Side-chain swaps in a minibinder against ribonuclease H

The binder covers a surface of Paracoccaceae ribonuclease H formed by two helical stretches, their neighbouring loops and a short strand, where nonpolar patches lie among polar and acidic groups. The binder itself has 64 residues and four helices. All structures and binding outcomes here are computed predictions, and none is an experimental measurement.

Target sequence: MNKAMTAALPPVPTCIVIYTGSSCQTQSEVGGHAAILCRYIDGELAKRMDRTGGDAQTTNNRMDMVAVIEGLKQIKLDEALPIFIVCGAQIIVRGMTEWLPGWIAKGWCNGKGEKIGNVDLWQEIIELCNGLNVTFLHASGHSGGPLQEEAHRLAVKARGQRKTRNVKFIKGEPA

Starting binder: MTKEEREALLINAKHVLKNSINQSYIEKYENMSDEELVELGRILFPRTSMEELIRRAKYIESRQ

Structure prediction before any mutation:
Amino acid sequence: MNKAMTAALPPVPTCIVIYTGSSCQTQSEVGGHAAILCRYIDGELAKRMDRTGGDAQTTNNRMDMVAVIEGLKQIKLDEALPIFIVCGAQIIVRGMTEWLPGWIAKGWCNGKGEKIGNVDLWQEIIELCNGLNVTFLHASGHSGGPLQEEAHRLAVKARGQRKTRNVKFIKGEPA
Amino acid sequence: MTKEEREALLINAKHVLKNSINQSYIEKYENMSDEELVELGRILFPRTSMEELIRRAKYIESRQ
């Protein structure tokens, strides 16, 4: 399918949608991530940008979160359009919409007092969303439509790229 | 901490959590001591300076 022809209808006519995908080979721990950013104006796809990368040693959960991070990094701080992030991993959506206040109140621990994983990436997502109008949506596999499926394929292709994601925060840089 | 610094922490925290917090968490944050708010900022924004949080707070308010 043509990339321009496979754009799903956006949640609202004028917005940015970021479709995210990940892949991680369990045995080798080699992973890839992808973000497809689509700017819609009056229901029409006006611009598309793809970001991909690999990681030599990672997990599926980390690659899902890195896909979100790499997508958000392309959005400037003063972006006025609503942004919808489509995640294949429900844990990201539930974390951002349901669990976060409790984790923060307990210093990044769950209700059992156990330290949650990937705190570094949760903090980076929070800091990148600061100042933006972001909504997280869950869509897995076939229910995510062509662009969600394409994000997964890009992530599979990106496995083994040598670029290692640094978890250093970028949004706090001096202006 | 200054009044400006306290307000910046509150504005940023409420903004990034707007889709997940309820009224009881909002009241909790607003009633925190200065020391508790500093810790909240460290938990949420470990890499963001206070100067940047103030700048972001002004931006967030300008959009309301």

At the start, the binder's first helix lies against target L100, I104, I126 and the region around N130, and the loop after it reaches T97 and P101. Its third helix and the following loop meet target W108, Q123 and E127, while its fourth helix extends toward D78. Each trial applies one or more swaps to the working design, the best so far, and is ranked against it.

Trial 1, V16N in the binder's first helix, ranks far lower. The valine packs against target I126 and N130, whereas the asparagine variant cannot be placed on the target with confidence. An amide of similar size probably makes a poor neighbour for the nonpolar I126.

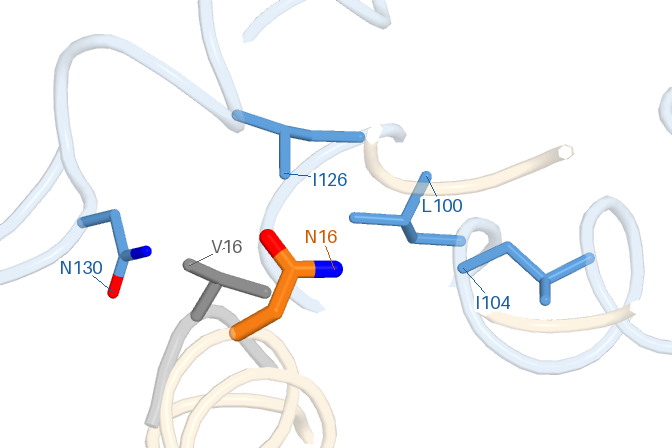
V16N near target L100, I104, I126 and N130, with the variant laid onto the earlier pose, the old side chain in gray, the new in orange and target residues in blue. In every panel, a dashed line is a polar contact in that particular model; the text follows the consensus of the predictions, so the two can differ.

Trial 2 combines V16Y with T48V, in the loop after the third helix, and also ranks far lower. Again no reliable pose emerges. Tyrosine may be too large for the valine's place, and V48 lacks the hydroxyl with which threonine can hydrogen bond to target E127. Either could be responsible.

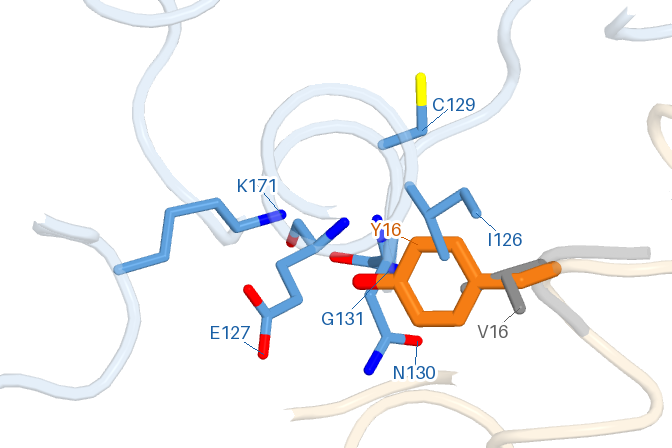
V16Y near target I126, E127 and N130, with the variant laid onto the earlier pose.

With Y59I in the fourth helix, trial 3 ranks far higher. The tyrosine lies against target D78 and G131 and hydrogen bonds to the D78 backbone. Isoleucine instead packs on target L77, and binder R63 takes up a bond to the D78 backbone. The smaller side chain seems to provide a nonpolar match for the leucine while letting the arginine approach the loop. Y59I enters the working design.

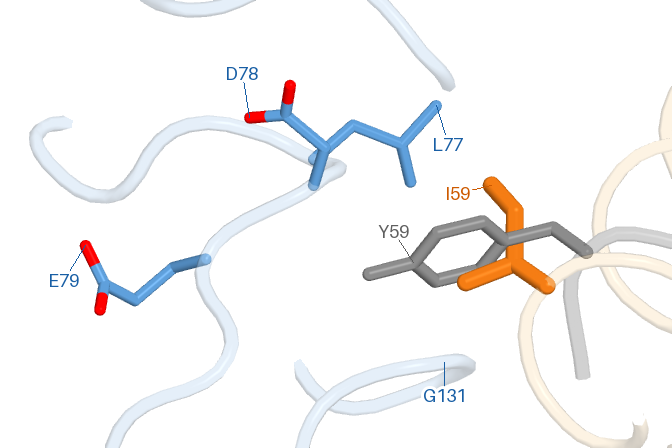
Y59I beside target L77, D78, E79 and G131.

Trial 4 makes P46F in the loop after the third helix and ranks far lower. Phenylalanine keeps proline's contact with target Q123 and adds a backbone bond to E127. However, binder I43 loses its backbone bond to target W108, and binder R47 loses both its bond to the D120 backbone and its salt bridge with E127. Proline may hold the loop in a shape that serves these neighbours.

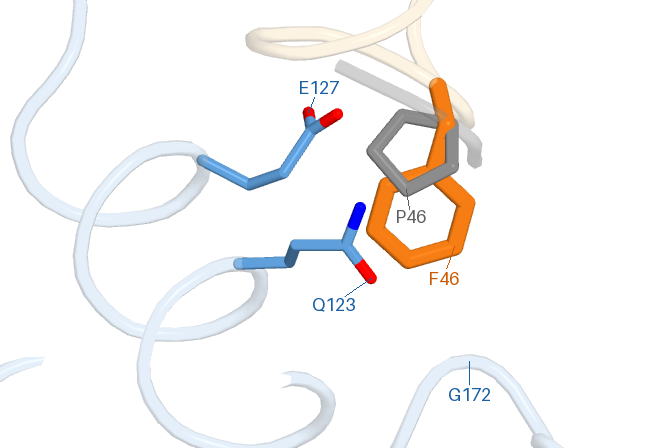
P46F with target Q123, E127 and G172.

R56W, in the fourth helix, ranks lower in trial 5. Arginine packs on target L77 and hydrogen bonds to the N130 backbone. Tryptophan spreads over L77, N130 and G131 but gives up that bond, which suggests that broader packing does not replace a well-placed donor here.

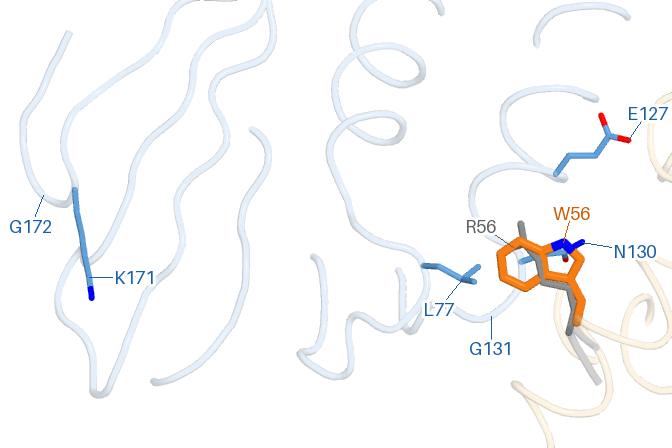
R56W among target L77, E127, N130 and G131.

Trial 6 puts H15N in the first helix, and the design ranks lower. Histidine rests on target N130 and G131 and bonds to the backbones of G131 and L132. Asparagine offers only a hydrogen bond to N130. The ring probably suits this loop because it can pack and reach the backbone at once.

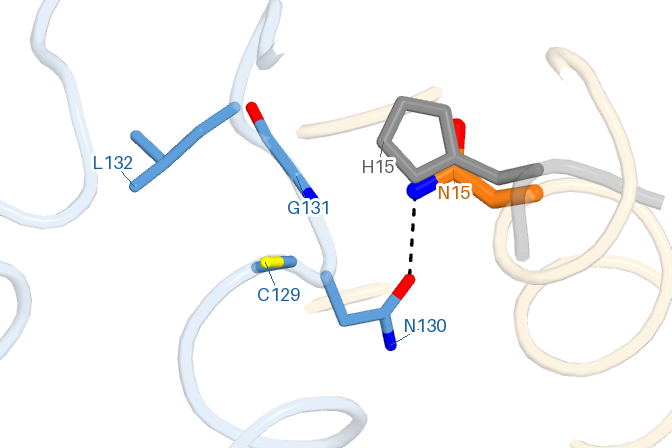
H15N next to target N130, G131 and L132.

In trial 7, E52W in the fourth helix ranks far lower. The glutamate only grazes target L77. Tryptophan reaches the target's C-terminal tail, packing on G172, E173 and P174 and bonding to the G172 backbone, while binder R47 loses its bond to target D120. These changes do not clearly explain so large a drop.

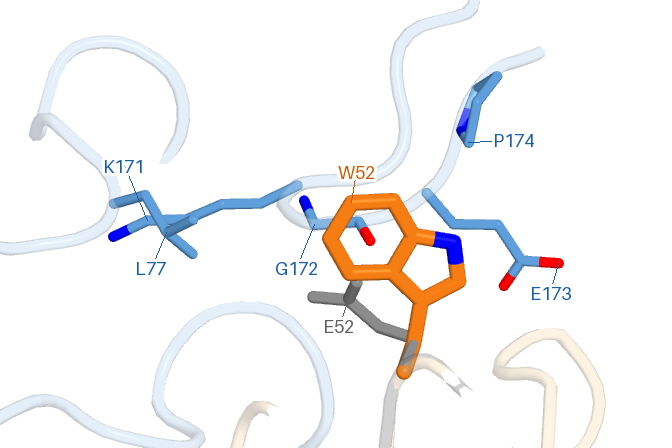
E52W with target L77, G172, E173 and P174.

Trial 8, R47E in the loop after the third helix, ranks far lower. Arginine forms a salt bridge with target E127, bonds to it through its own backbone, and reaches the D120 backbone. Glutamate keeps only a faint contact with E127. The reversed charge is likely repelled by this acidic face.

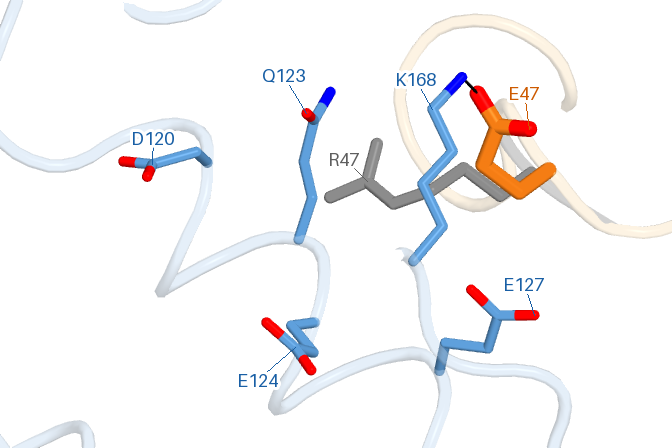
R47E facing target D120, Q123, E124 and E127.

The fourth-helix pair E52K/L53I ranks lower in trial 9. Both original residues are marginal, with E52 brushing target L77 and L53 brushing N130. K52 makes a salt bridge with target E127, and I53 has no lasting contact. Meanwhile, binder R47 loses its bonds to E127 and D120. The lysine may compete with the arginine for the same carboxylate, though the swaps are not tested separately.

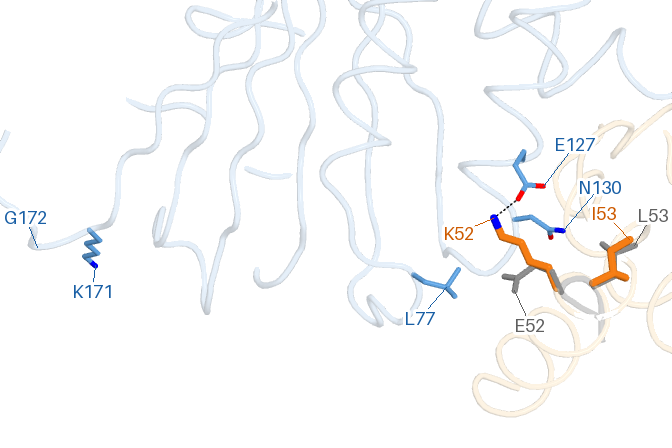
E52K/L53I near target L77, E127 and N130.

Trial 10 joins S20D, in the loop after the first helix, with I59A and ranks far lower. Serine sits at the fringe of target T97 and P101, and aspartate packs on P101. Alanine gives up the isoleucine's contact with target L77. Both a charge against proline and the lost packing are plausible costs.

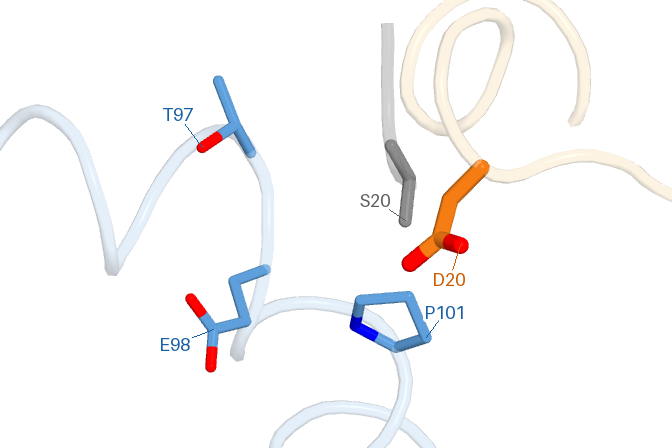
S20D beside target T97, E98 and P101.

F45H, just after the third helix, ranks lower in trial 11. Phenylalanine packs on target I126 and N130, which histidine hardly reaches. Binder L44 also leaves I126, and binder R47 loses hydrogen bonds to target D120 and E127. The smaller, more polar ring appears to loosen this whole segment.

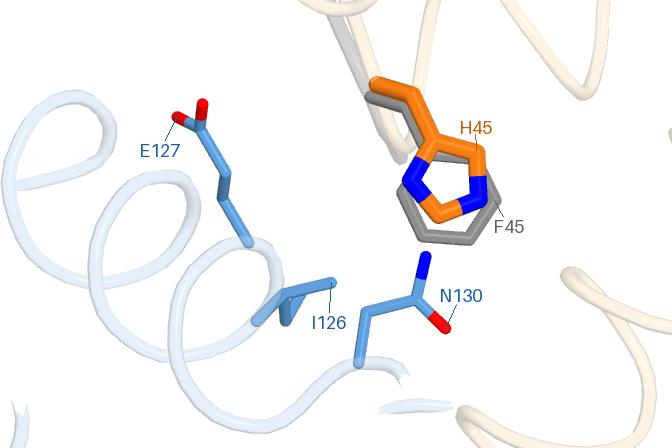
F45H with target I126, E127 and N130.

Trial 12 tries R47Y and ranks lower. The arginine's links to target D120 and E127 give way to glancing contacts with Q123 and K168, and binder L44 comes off target I126. A neutral ring costs less than glutamate does here, consistent with a site that favors positive charge and penalizes negative charge.

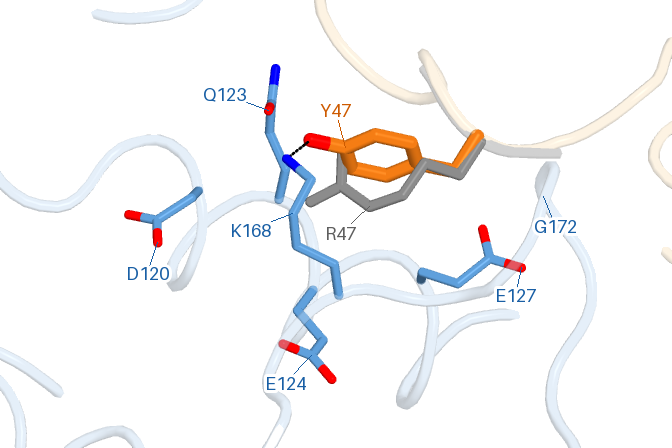
R47Y among target D120, Q123, E127 and K168.

For trial 13, L17W/P46S ranks lower. In the first helix, leucine packs on target L100 and P101, and tryptophan extends this to I104 and I126. Yet binder N12 and H15 lose contacts at target N130 and G131, perhaps because the bulky ring displaces the helix. Serine drops proline's packing on target Q123 and just skims E127, so it may share the blame.

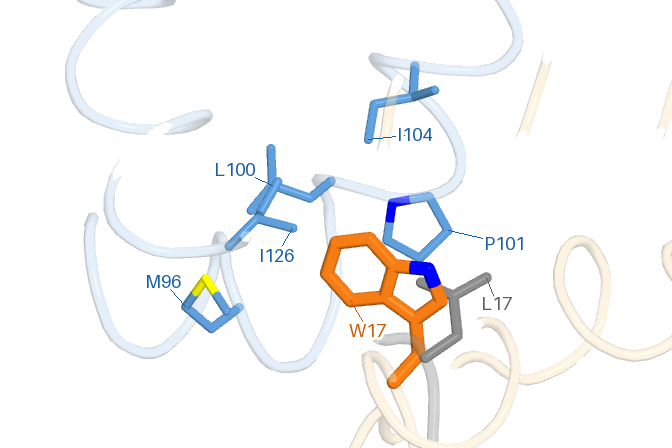
L17W against target L100, P101, I104 and I126.

Trial 14, F45E/P46L in the loop after the third helix, ranks far lower and yields no dependable pose. The original pair covers target I126, N130 and Q123. Placing a carboxylate by I126 and the acidic E127 is probably unfavorable, and removing proline may alter the loop, but their effects cannot be separated.

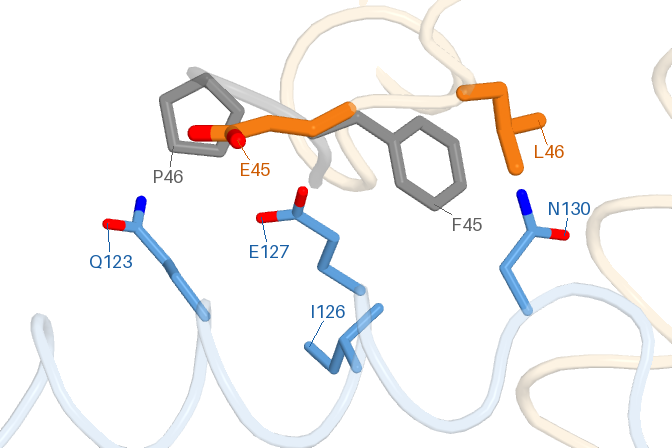
F45E/P46L near target Q123, I126, E127 and N130.

With S20L/I43L, trial 15 ranks higher. L20 turns serine's slight contact with target T97 and P101 into real packing. In the third helix, L43 retains the packing on target I104 and W108 and the backbone bonds to W108 and Q123, and it adds contact with G107. Better nonpolar coverage at either site could explain the gain. Both swaps are carried forward.

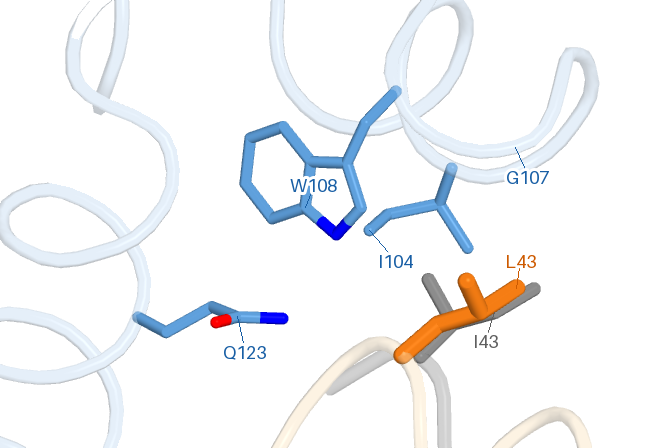
I43L with target I104, G107, W108 and Q123.

Trial 16 makes L20V, which ranks higher and joins the working design. Valine packs on target T97 and P101 just as leucine does, and distant binder R63 gains a bond to the target L77 backbone. A compact branched side chain may fit the loop better, although the local contacts do not distinguish the two.

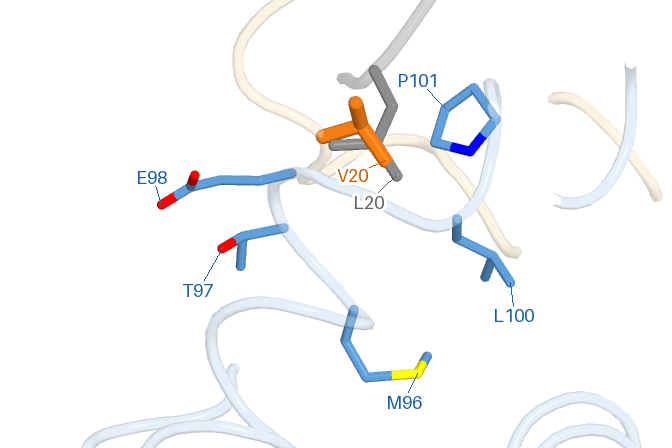
L20V beside target T97, L100 and P101.

R63K, at the end of the fourth helix, ranks about the same in trial 17. Arginine bonds to the backbones of target L77, D78, E79 and G131, and lysine keeps these except for D78. Either long, positive donor seems adequate. The working design retains arginine.

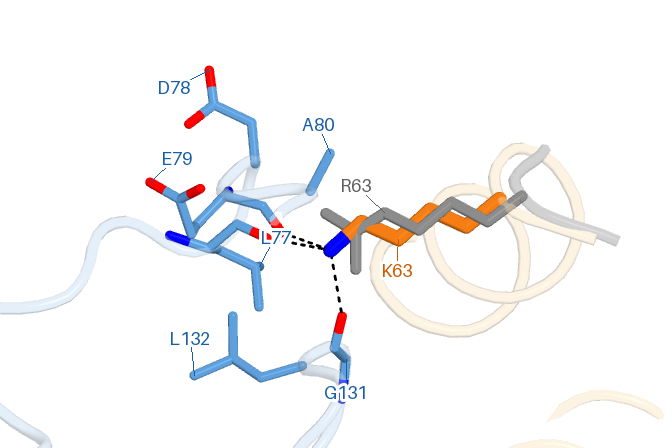
R63K among target L77, D78, E79 and G131.

Trial 18, Y25S in the second helix, ranks lower. Tyrosine lies over target P101 and G102, while serine has no steady partner. Backbone-directed bonds from binder N19, I21 and R56 to target V134, T97 and N130, respectively, also disappear. The ring probably helps to seat the binder beyond its own patch.

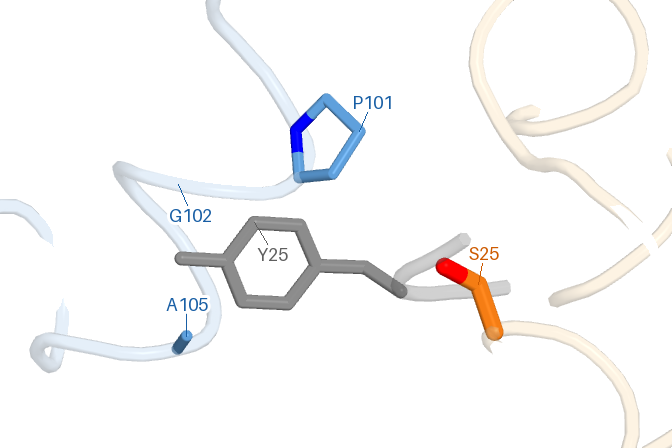
Y25S with target P101, G102 and A105.

In trial 19, I26K in the second helix ranks far lower. Isoleucine packs on target P101, but lysine makes no persistent contact. The nearby contacts rearrange: binder V20 trades target T97 for C129, I21 moves onto L100 and P101, and L17 and N19 lose L100 and V134. The isoleucine may help keep this region in register.

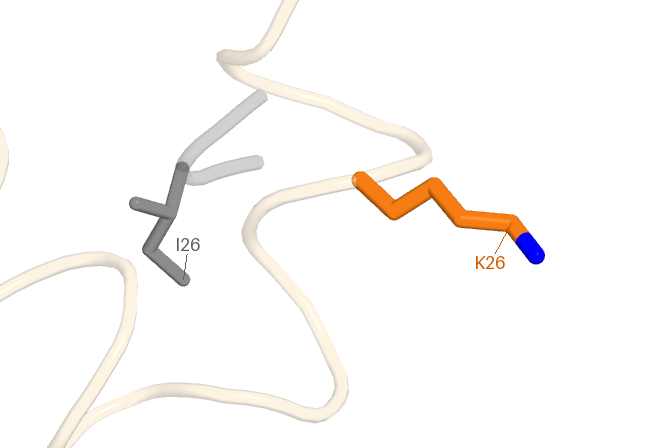
I26K with the old binder laid onto the new pose, where no target residue is close enough to be drawn.

The best design overall comes from trial 16 and carries S20V/I43L/Y59I relative to the start. It ranks far higher than the starting binder, and its predicted interface is confident.

Final binder: MTKEEREALLINAKHVLKNVINQSYIEKYENMSDEELVELGRLLFPRTSMEELIRRAKIIESRQ

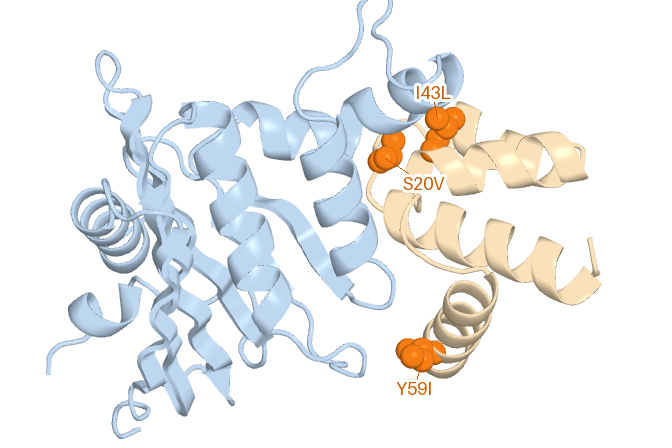
The whole final complex, with the target in pale blue, the binder in pale orange and the side chains that differ from the start as orange spheres.

The predictions favor well-fitted nonpolar side chains over the target's helices. Binder V16 and F45 cover target I126 and N130, while V20, Y25 and I26 gather around target P101. Binder L17 and L43 meet target L100 and the I104–W108 patch, respectively, though neither is tested alone. At binder position 59, isoleucine against target L77 is strongly preferred to tyrosine.

Around this packing, the predictions favor donors directed at the target's backbone: binder H15 and R56 at the N130–L132 loop, and arginine or lysine at position 63 for the L77–E79 loop. Target E127 is best served by binder R47, with proline kept just before it.

The changes to avoid, by these predictions, are polar replacements at binder positions 16, 25, 26 and 45, loss of the positive charge at 47, and large aromatics at 46, 52 and 56. A swap that adds contacts of its own can still rank lower, often while its neighbours lose theirs.